User: How does this nanobody sit on its target, an EthD domain-containing protein from leotiomyceta?

Starting design: QVKLEESGGGLVQAGRSLRLSCAASEHISNGYKLGWFRQAPGKERESVAVIQVALDIASYADSVKGRFTISRDNAKKTLYLQMNSLKPEDTAVYYCAAYFLSRPGEPSWGQGTQVTVSS

Target: MTYTVTVLYPNEVEAKYNYEYYLSHHMPLVDKHWKKYNLQGWNVLKFGPGPTEDRIPYSFGCTLFFEDERAVKRAFEGPEAGDVLGDIENFSNKQPSFLFGEQIGTGGSVGGD

Structure prediction before any mutation:
């Protein structure tokens, strides 16, 4: 069962994020190091106020799609994790939140084969 | 190289509580694991509690689960070990450690702080 890791960076006045580094360096580093642990895909979202213009708790983040929960465990416990996680300070002055979870449903044609 | 300094050890009666602190000389990167280890006389050093900095998720030795709590204060660059319901078996020198996950380099160790639990 597909297992996901969602990484969210807080929306705070002191936060400083380098989105170019994140997309051009960090995410390729994650892909390079964790492909062997069956990282199957990822996306990156930049959050905005939406139609209600409400306060948003997170500025941006990614979702990593792994084959299963064991794949996530191997990646985060593997020898590459220090380099992947240590790279965060090169694009963020804030610690992200990590959400781990099984994909329990999908719908529509998005990402269909 | 980060320097670590433990404090808060001492002599305490069984059933009581003690809080250890570990001050780091500099900010600890998200690529690190932090932990408390202990060594009783004549025994090998053993892991007590470990936290991965980025995930902020702790794990504990079975012998201390439910009694000990590891935590951090990033602003103060300090790692804590709250030790409740202390037993004489908890008597040991307690060490703070930091190590980088990607490199099998040597951990940075503190000097140790003695905890002695009397009956």
């Amino acid at each position: 069962m597909t297992y996901t890791v969602t990484v969210l960076y807080p929306n705070e006045v002191e936060a400083k994020y380098n989105y170019e580094y994140y997309l051009s360096h960090h995410m390729p580093l994650v892909d390079k190091h964790w492909k062997k642990y069956n990282l199957q895909g990822w996306n990156v979202l930049k959050f905005g106020p939406g139609p209600t213009e409400d306060r948003i708790p997170y500025s941006f983040g990614c979702t990593l799609f792994f084959e299963d929960e064991r794949a996530v465990k191997r990646a985060f416990e593997g020898p590459e994790a220090g380099d992947v996680l240590g790279d965060i300070e090169n694009f963020s002055n804030k610690q992200p939140s990590f959400l781990f979870g099984e994909q329990i449903g999908t719908g529509g044609s998005v990402g269909g084969d | 190289q980060v320097k670590l300094e433990e404090s808060g050890g001492g002599l305490v009666q069984a059933g009581r509580s003690l809080r250890l602190s570990c001050a780091a000389s500099e900010h600890i990167s998200n690529g690190y694991k932090l932990g408390w280890f202990r060594q009783a006389p004549g025994k090998e050093r053993e892991s007590v509690a470990v936290i991965q900095v980025a995930l902020d998720i702790a794990s504990y030795a079975d012998s201390v689960k439910g009694r000990f709590t590891i935590s951090r204060d990033n602003a103060k660059k300090t790692l804590y070990l709250q030790m409740n319901s202390l037993k004489p078996e908890d008597t040991a020198v307690y060490y703070c450690a930091a190590y980088f996950l990607s490199r099998p380099g040597e951990p940075s160790w503190g000097q140790g702080t003695q905890v002695t639990v009397s009956s």

Advisor: Numbering runs sequentially along each chain. In CDR2, Leu55 nestles against the target's Phe76, Phe98 and Phe100, Ala54 meets target Leu85 and Phe98, and the Val53 and Ala54 backbones hydrogen-bond to target Gln95. CDR1's Ser29 bonds to target Glu89, while CDR3's Phe100, Leu101 and Ser102 gather around target Gly82.

All structures and binding outcomes here are computed predictions, not measurements. Changed residues are always the nanobody's, and those they touch are the target's.

User: What about glutamine 52 to asparagine and leucine 101 to isoleucine? Gln52 grazes Leu85; Leu101 touches Ala81 and Gly82.

Advisor: This variant is more likely to bind, by the model, and becomes the baseline. Asn52 still grazes Leu85, Ile101 keeps Gly82, and the nanobody's Phe100 gains Asp83. CDR3 may settle better, though either change could be responsible.

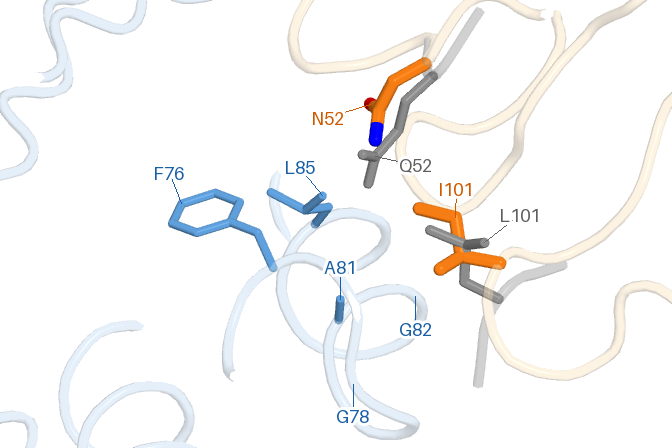
Asn52 and Ile101 near target Ala81, Gly82 and Leu85, with old side chains gray, new ones orange and target residues blue. The close-ups each come from a single predicted structure, whose polar contacts are dashed; some don't hold up in repeat predictions, and the text doesn't count them.

User: And serine 29 to glycine, asparagine 52 to glutamine and leucine 55 to tryptophan? These touch Glu89, Leu85 and the phenylalanines, respectively.

Advisor: The model makes binding far less likely and finds no reliable placement. Tryptophan may be too bulky for the phenylalanine patch.

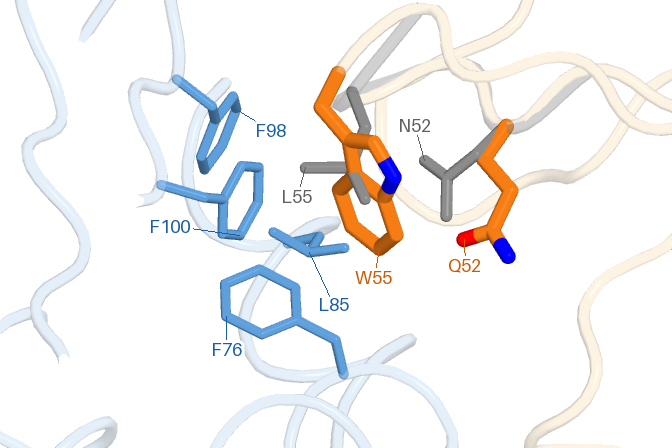
Trp55 and Gln52, overlaid on the earlier pose, near target Phe76, Leu85 and Phe98.

User: Asparagine 30 to tryptophan and phenylalanine 100 to histidine? Asn30 hydrogen-bonds to Gln95; the nanobody's Phe100 covers Gly82 and Asp83.

Advisor: Binding is predicted to be more likely, so both carry forward. Trp30 lies against Ile88, Glu89, Lys94 and Gln95, its backbone bonding to Glu89. His100 keeps Gly82, and Ala54's backbone regains its Gln95 bond. Tryptophan's broad ring plausibly buries more surface, though histidine may contribute.

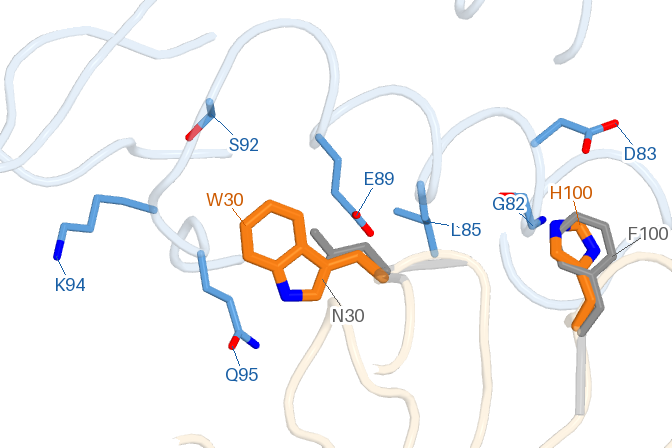
Trp30 and His100 with target Gly82, Glu89, Lys94 and Gln95.

User: How about histidine 27 to asparagine and leucine 55 to asparagine? His27 brushes Glu89; Leu55 meets the phenylalanines.

Advisor: That variant is far less likely to bind, by the model, with no dependable pose. A polar amide probably suits those oily rings poorly.

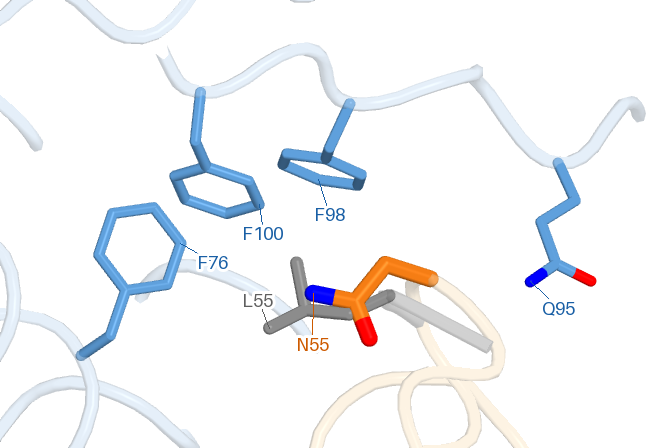
Asn55, overlaid on the earlier pose, beside target Phe76, Phe98 and Phe100.

User: Glycine 31 to methionine, leucine 55 to isoleucine and isoleucine 57 to valine? Gly31 skims the target helix around Gly86, Leu55 meets the phenylalanines, and Ile57 touches target Phe100.

Advisor: Modelled binding becomes far less likely, and placement is uncertain. Methionine may crowd the helix, or the reshaped CDR2 side chains may fit poorly.

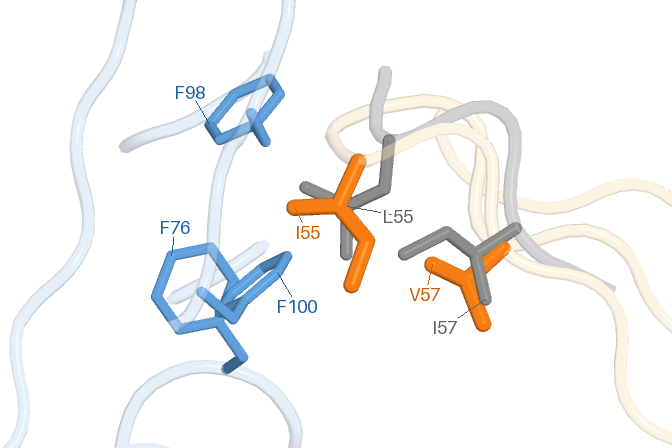
Ile55 and Val57, overlaid on the earlier pose, near target Phe76, Phe98 and Phe100.

User: What of tryptophan 30 to tyrosine, histidine 100 to valine and arginine 103 to lysine? Trp30 contacts Ile88, Glu89, Lys94 and Gln95, His100 touches Gly82, and Arg103 has no steady partner.

Advisor: By the model, it is far less likely to bind. Tyr30 loses Lys94 but bonds to Gln95's backbone, Val100 and Lys103 hold nothing consistently, and Ser102 loses its Gly82 bond. A loosened CDR3 may be the cost.

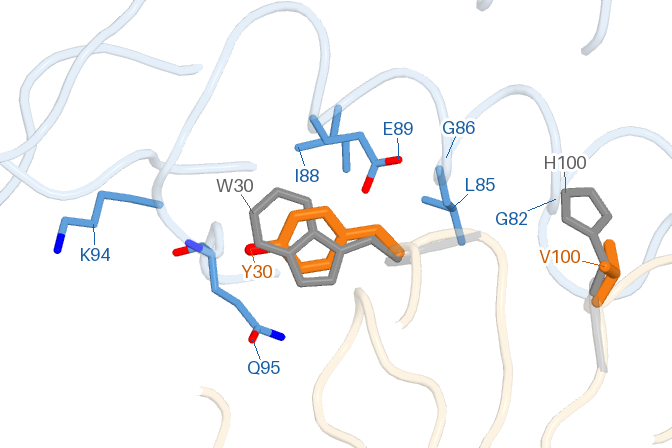
Tyr30 and Val100 with target Gly82, Ile88, Glu89 and Gln95.

User: Serine 29 to histidine and histidine 100 to asparagine? Ser29 bonds to Glu89; His100 rests on Gly82.

Advisor: Binding is less likely in the model. His29 leans on Glu89, Asn100 only grazes Gly82, and Trp30's backbone bond to Glu89 disappears. The losses apparently outweigh new bonds from nanobody Arg72 to Gln95 and Ser102 to Asp83's backbone.

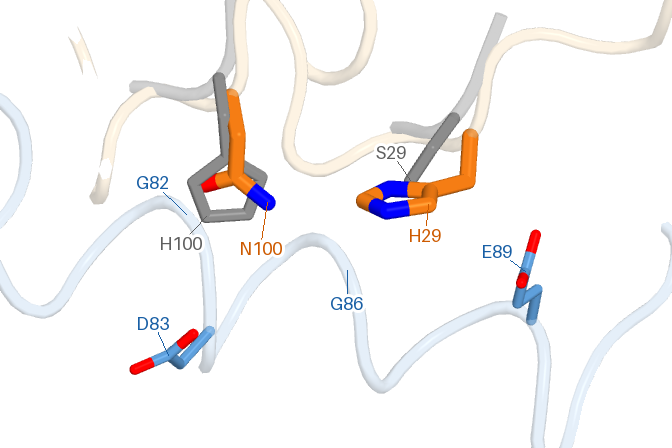
His29 and Asn100 near target Gly82 and Glu89.

User: And alanine 54 to serine with leucine 55 to alanine? Ala54 contacts Leu85 and Gln95, and Leu55 the phenylalanines.

Advisor: The model rates this far less likely to bind and cannot place it confidently. Alanine is probably too short to reach the rings.

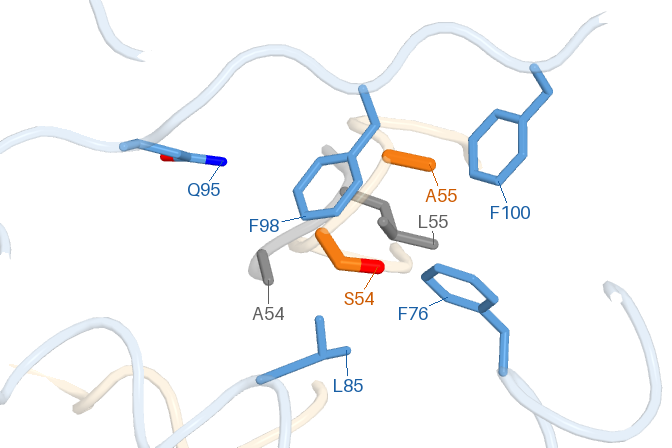
Ser54 and Ala55, overlaid on the earlier pose, near target Phe76, Leu85 and Phe98.

User: Asparagine 52 to leucine and alanine 54 to threonine? Asn52 brushes Leu85, while Ala54 presses against it.

Advisor: Predicted binding is far less likely, without a trustworthy pose. There may be little room beside target Leu85.

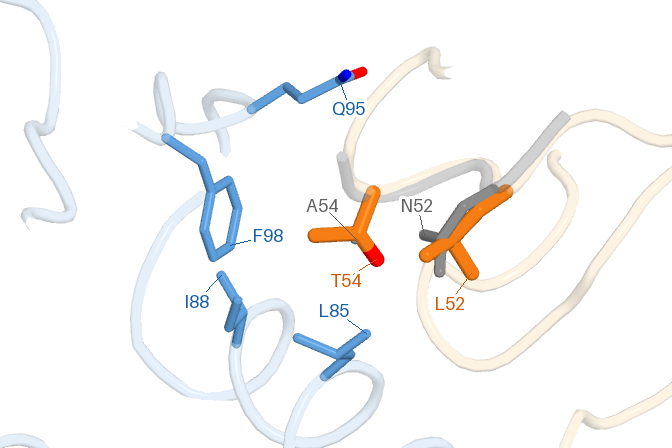
Leu52 and Thr54 with target Leu85, Gln95 and Phe98.

User: Glycine 31 to proline and valine 53 to threonine? Gly31 skims the helix; Val53's backbone bonds to Gln95.

Advisor: This pair is far less likely to bind, by the model, and no clear arrangement emerges. Proline might distort CDR1 or crowd the helix.

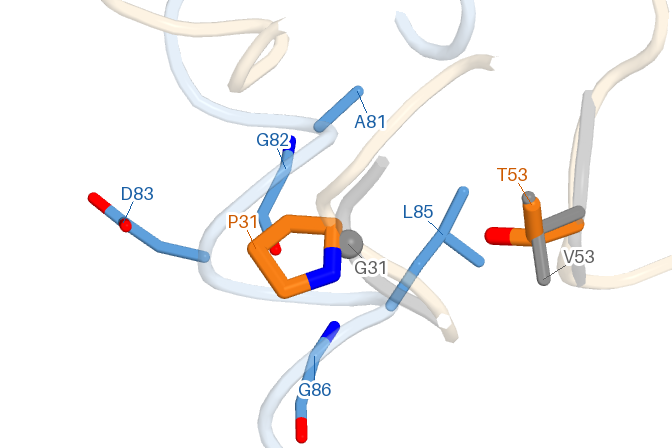
Pro31 and Thr53, overlaid on the earlier pose, with target Gly82, Leu85 and Gly86.

User: What about tryptophan 30 to tyrosine with glutamate 106 to glutamine? Trp30 reaches from Ile88 to Gln95; Glu106 lacks a regular partner.

Advisor: The model finds it about as likely to bind, so the baseline stays. Tyr30 contacts Ile88 and Gln95, bonding to the latter's backbone, and Gln106 stays free. Another aromatic seems adequate, which points to the CDR3 changes in the earlier tyrosine variant's decline.

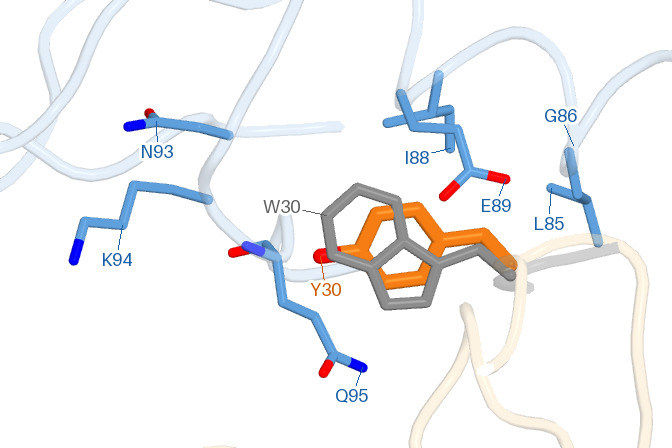
Tyr30 beside target Ile88, Glu89 and Gln95.

User: Serine 29 to glycine, aspartate 56 to glutamate and tyrosine 99 to isoleucine? Ser29 bonds to Glu89, Asp56 grazes Gln95, and Tyr99 makes no lasting contact.

Advisor: More likely to bind, by the model, this becomes the baseline. Gly29 merely brushes Glu89, Glu56 rests against Gln95, and Ile99 remains unengaged. Trp30 gains a hydrogen bond to Gln95, and Ser102 one to Asp83's backbone. Glutamate's reach or glycine's flexibility may help, but neither is isolated.

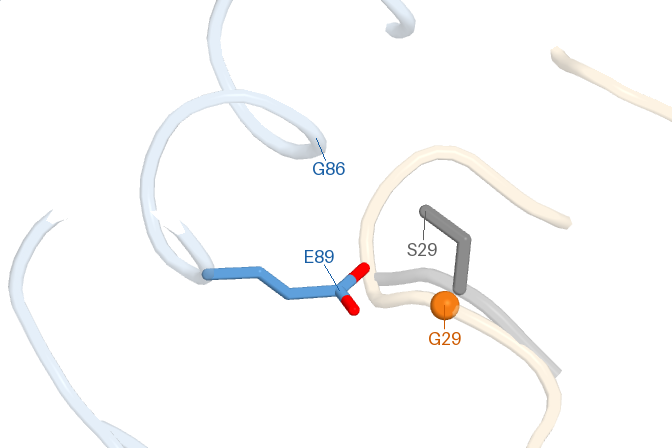
Gly29 near target Gly86 and Glu89.

User: Leucine 55 to tyrosine, histidine 100 to asparagine and serine 102 to phenylalanine? Leu55 meets the phenylalanines, His100 touches Gly82, and Ser102 bonds to the Pro79, Gly82 and Asp83 backbones.

Advisor: The prediction is that binding is far less likely, with no settled pose. Tyrosine may overfill the patch, and phenylalanine lacks serine's bonding hydroxyl.

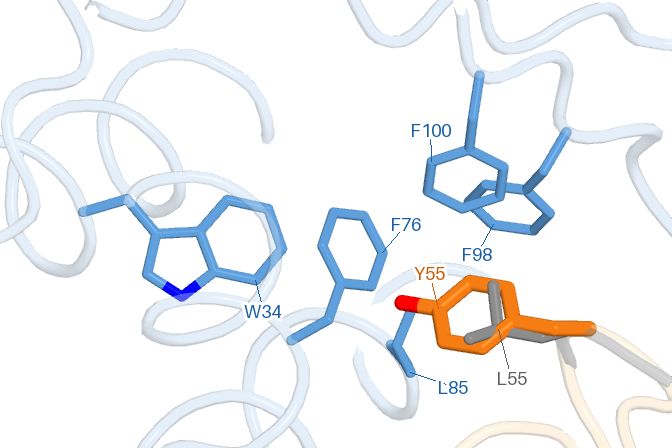
Tyr55, overlaid on the earlier pose, among target Trp34, Phe76, Phe98 and Phe100.

User: And asparagine 52 to serine with serine 102 to alanine? Asn52 grazes Leu85; Ser102 bonds to the backbone around Gly82.

Advisor: By the model, binding is less likely. Ser52 has no steady contact, Ala102 simply touches Pro79, and Trp30 loses its backbone bond to Glu89. The missing hydroxyl at 102 is a plausible cause.

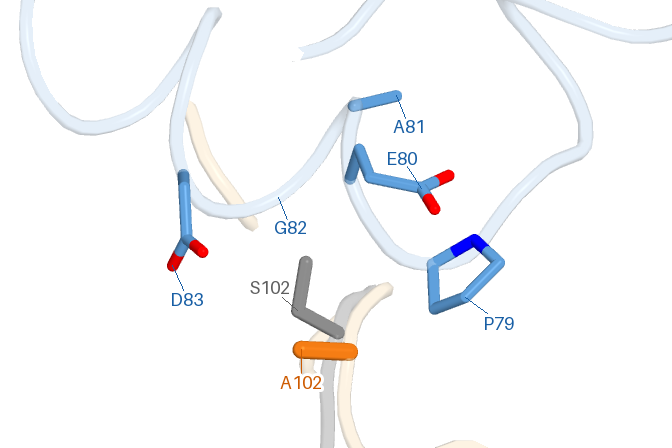
Ala102 beside target Pro79, Gly82 and Asp83.

User: Alanine 54 to tyrosine and leucine 55 to valine? They sit against Leu85 and the phenylalanines, respectively.

Advisor: The variant is modelled as far less likely to bind, its position unresolved. Tyrosine may crowd Leu85 while valine falls short of the rings.

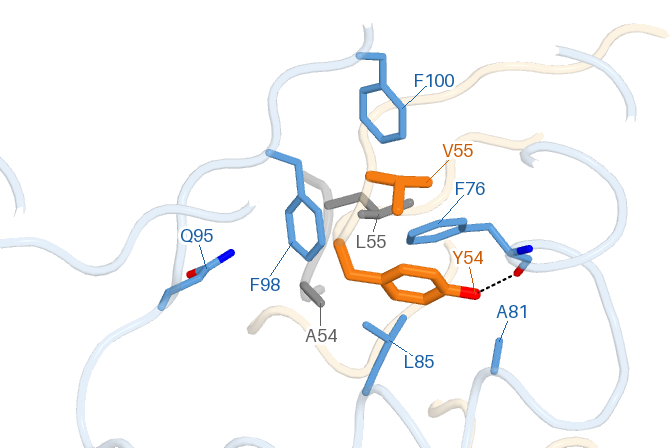
Tyr54 and Val55 with target Phe76, Leu85 and Phe98.

User: Glycine 31 to lysine and serine 102 to aspartate? Gly31 skims Gly82, Leu85 and Gly86; Ser102 bonds near that helix's start.

Advisor: Binding comes out far less likely in the model, with no convincing placement. Lysine may not fit, and target Glu80 and Asp83 could repel aspartate.

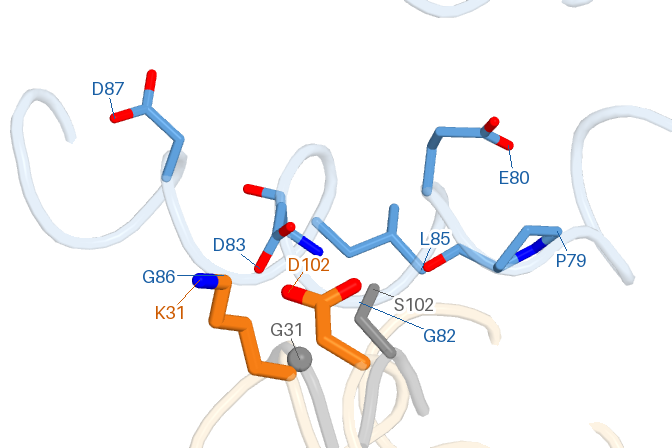
Lys31 and Asp102, overlaid on the earlier pose, near target Glu80, Asp83 and Gly86.

User: Tryptophan 30 to glutamine, glycine 31 to leucine and alanine 54 to glycine? These meet the Ile88 surface, the helix and Leu85, respectively.

Advisor: The model judges binding far less likely and gives no firm pose. Packing lost at 30 and 54, or bulk added at 31, could explain it.

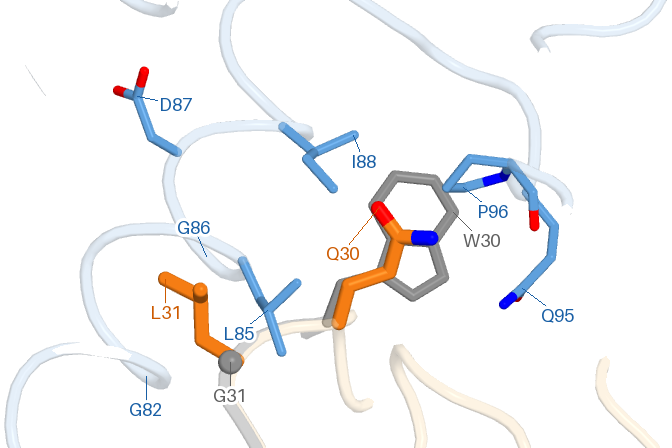
Gln30 and Leu31, overlaid on the earlier pose, near target Gly86, Ile88 and Gln95.

User: How about glycine 31 to isoleucine and serine 102 to threonine? Both currently touch the helix around Gly82.

Advisor: It is far less likely to bind, by the model, and cannot be placed reliably. Threonine keeps a hydroxyl, so crowding by either branched side chain seems plausible.

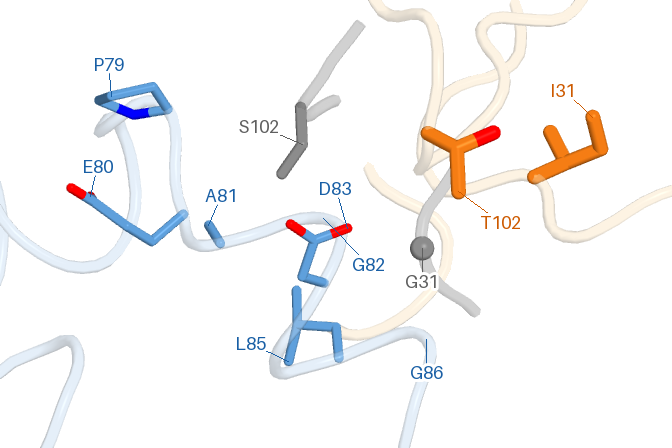
Ile31 and Thr102, overlaid on the earlier pose, near target Pro79, Gly82 and Gly86.

User: Glycine 31 to aspartate, asparagine 52 to phenylalanine and leucine 55 to lysine? The first two brush Leu85; Leu55 meets the phenylalanines.

Advisor: Computed binding is far less likely, with the arrangement uncertain. Burying charges against the helix and the rings is probably costly.

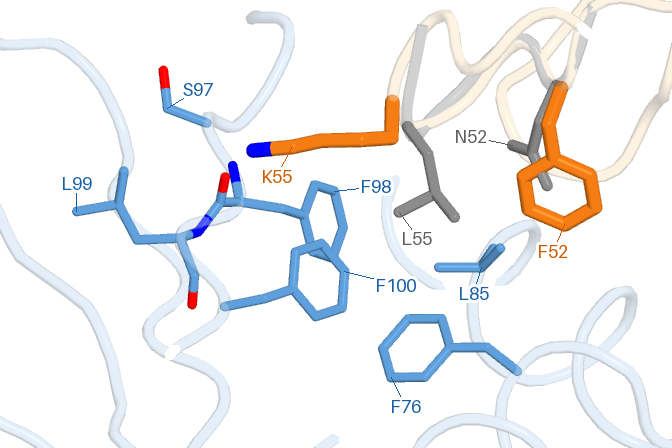
Phe52 and Lys55, overlaid on the earlier pose, near target Phe76, Leu85 and Phe98.

User: Which design is best overall?

Advisor: The current baseline: QVKLEESGGGLVQAGRSLRLSCAASEHIGWGYKLGWFRQAPGKERESVAVINVALEIASYADSVKGRFTISRDNAKKTLYLQMNSLKPEDTAVYYCAAIHISRPGEPSWGQGTQVTVSS

It carries Gly29, Trp30, Asn52, Glu56, Ile99, His100 and Ile101. By the model, it is far more likely to bind than the start. Its interface, predicted with moderate confidence, also includes a salt bridge from nanobody Arg103 to target Asp83.

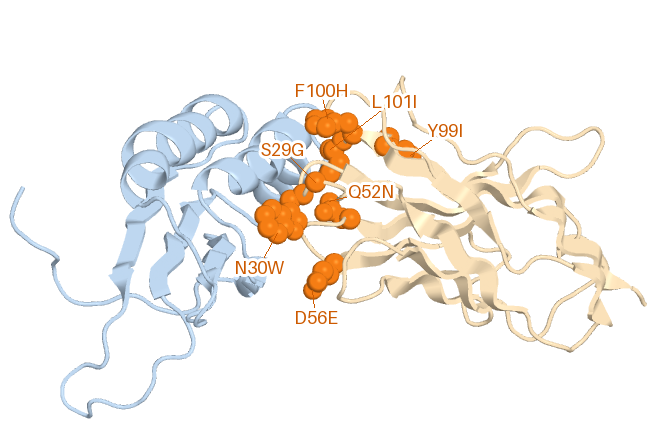
The final complex, target pale blue and nanobody pale orange, with changed side chains as orange spheres.

User: So what does this target want from a binder?

Advisor: The predictions favor leucine at 55 against the target's Phe76, Phe98 and Phe100, and a small alanine at 54 beside target Leu85, with the CDR2 backbone bonding to target Gln95. They favor an aromatic at 30 across target Ile88 and Gln95, His100 and Ile101 against target Gly82, and serine's small hydroxyl at 102 for the target backbone nearby. Glycine at 31 appears to leave room for the helix.

They disfavor replacing Leu55, enlarging 31 or 54, and giving up Ser102, though each lesson is inferred from variants carrying several changes.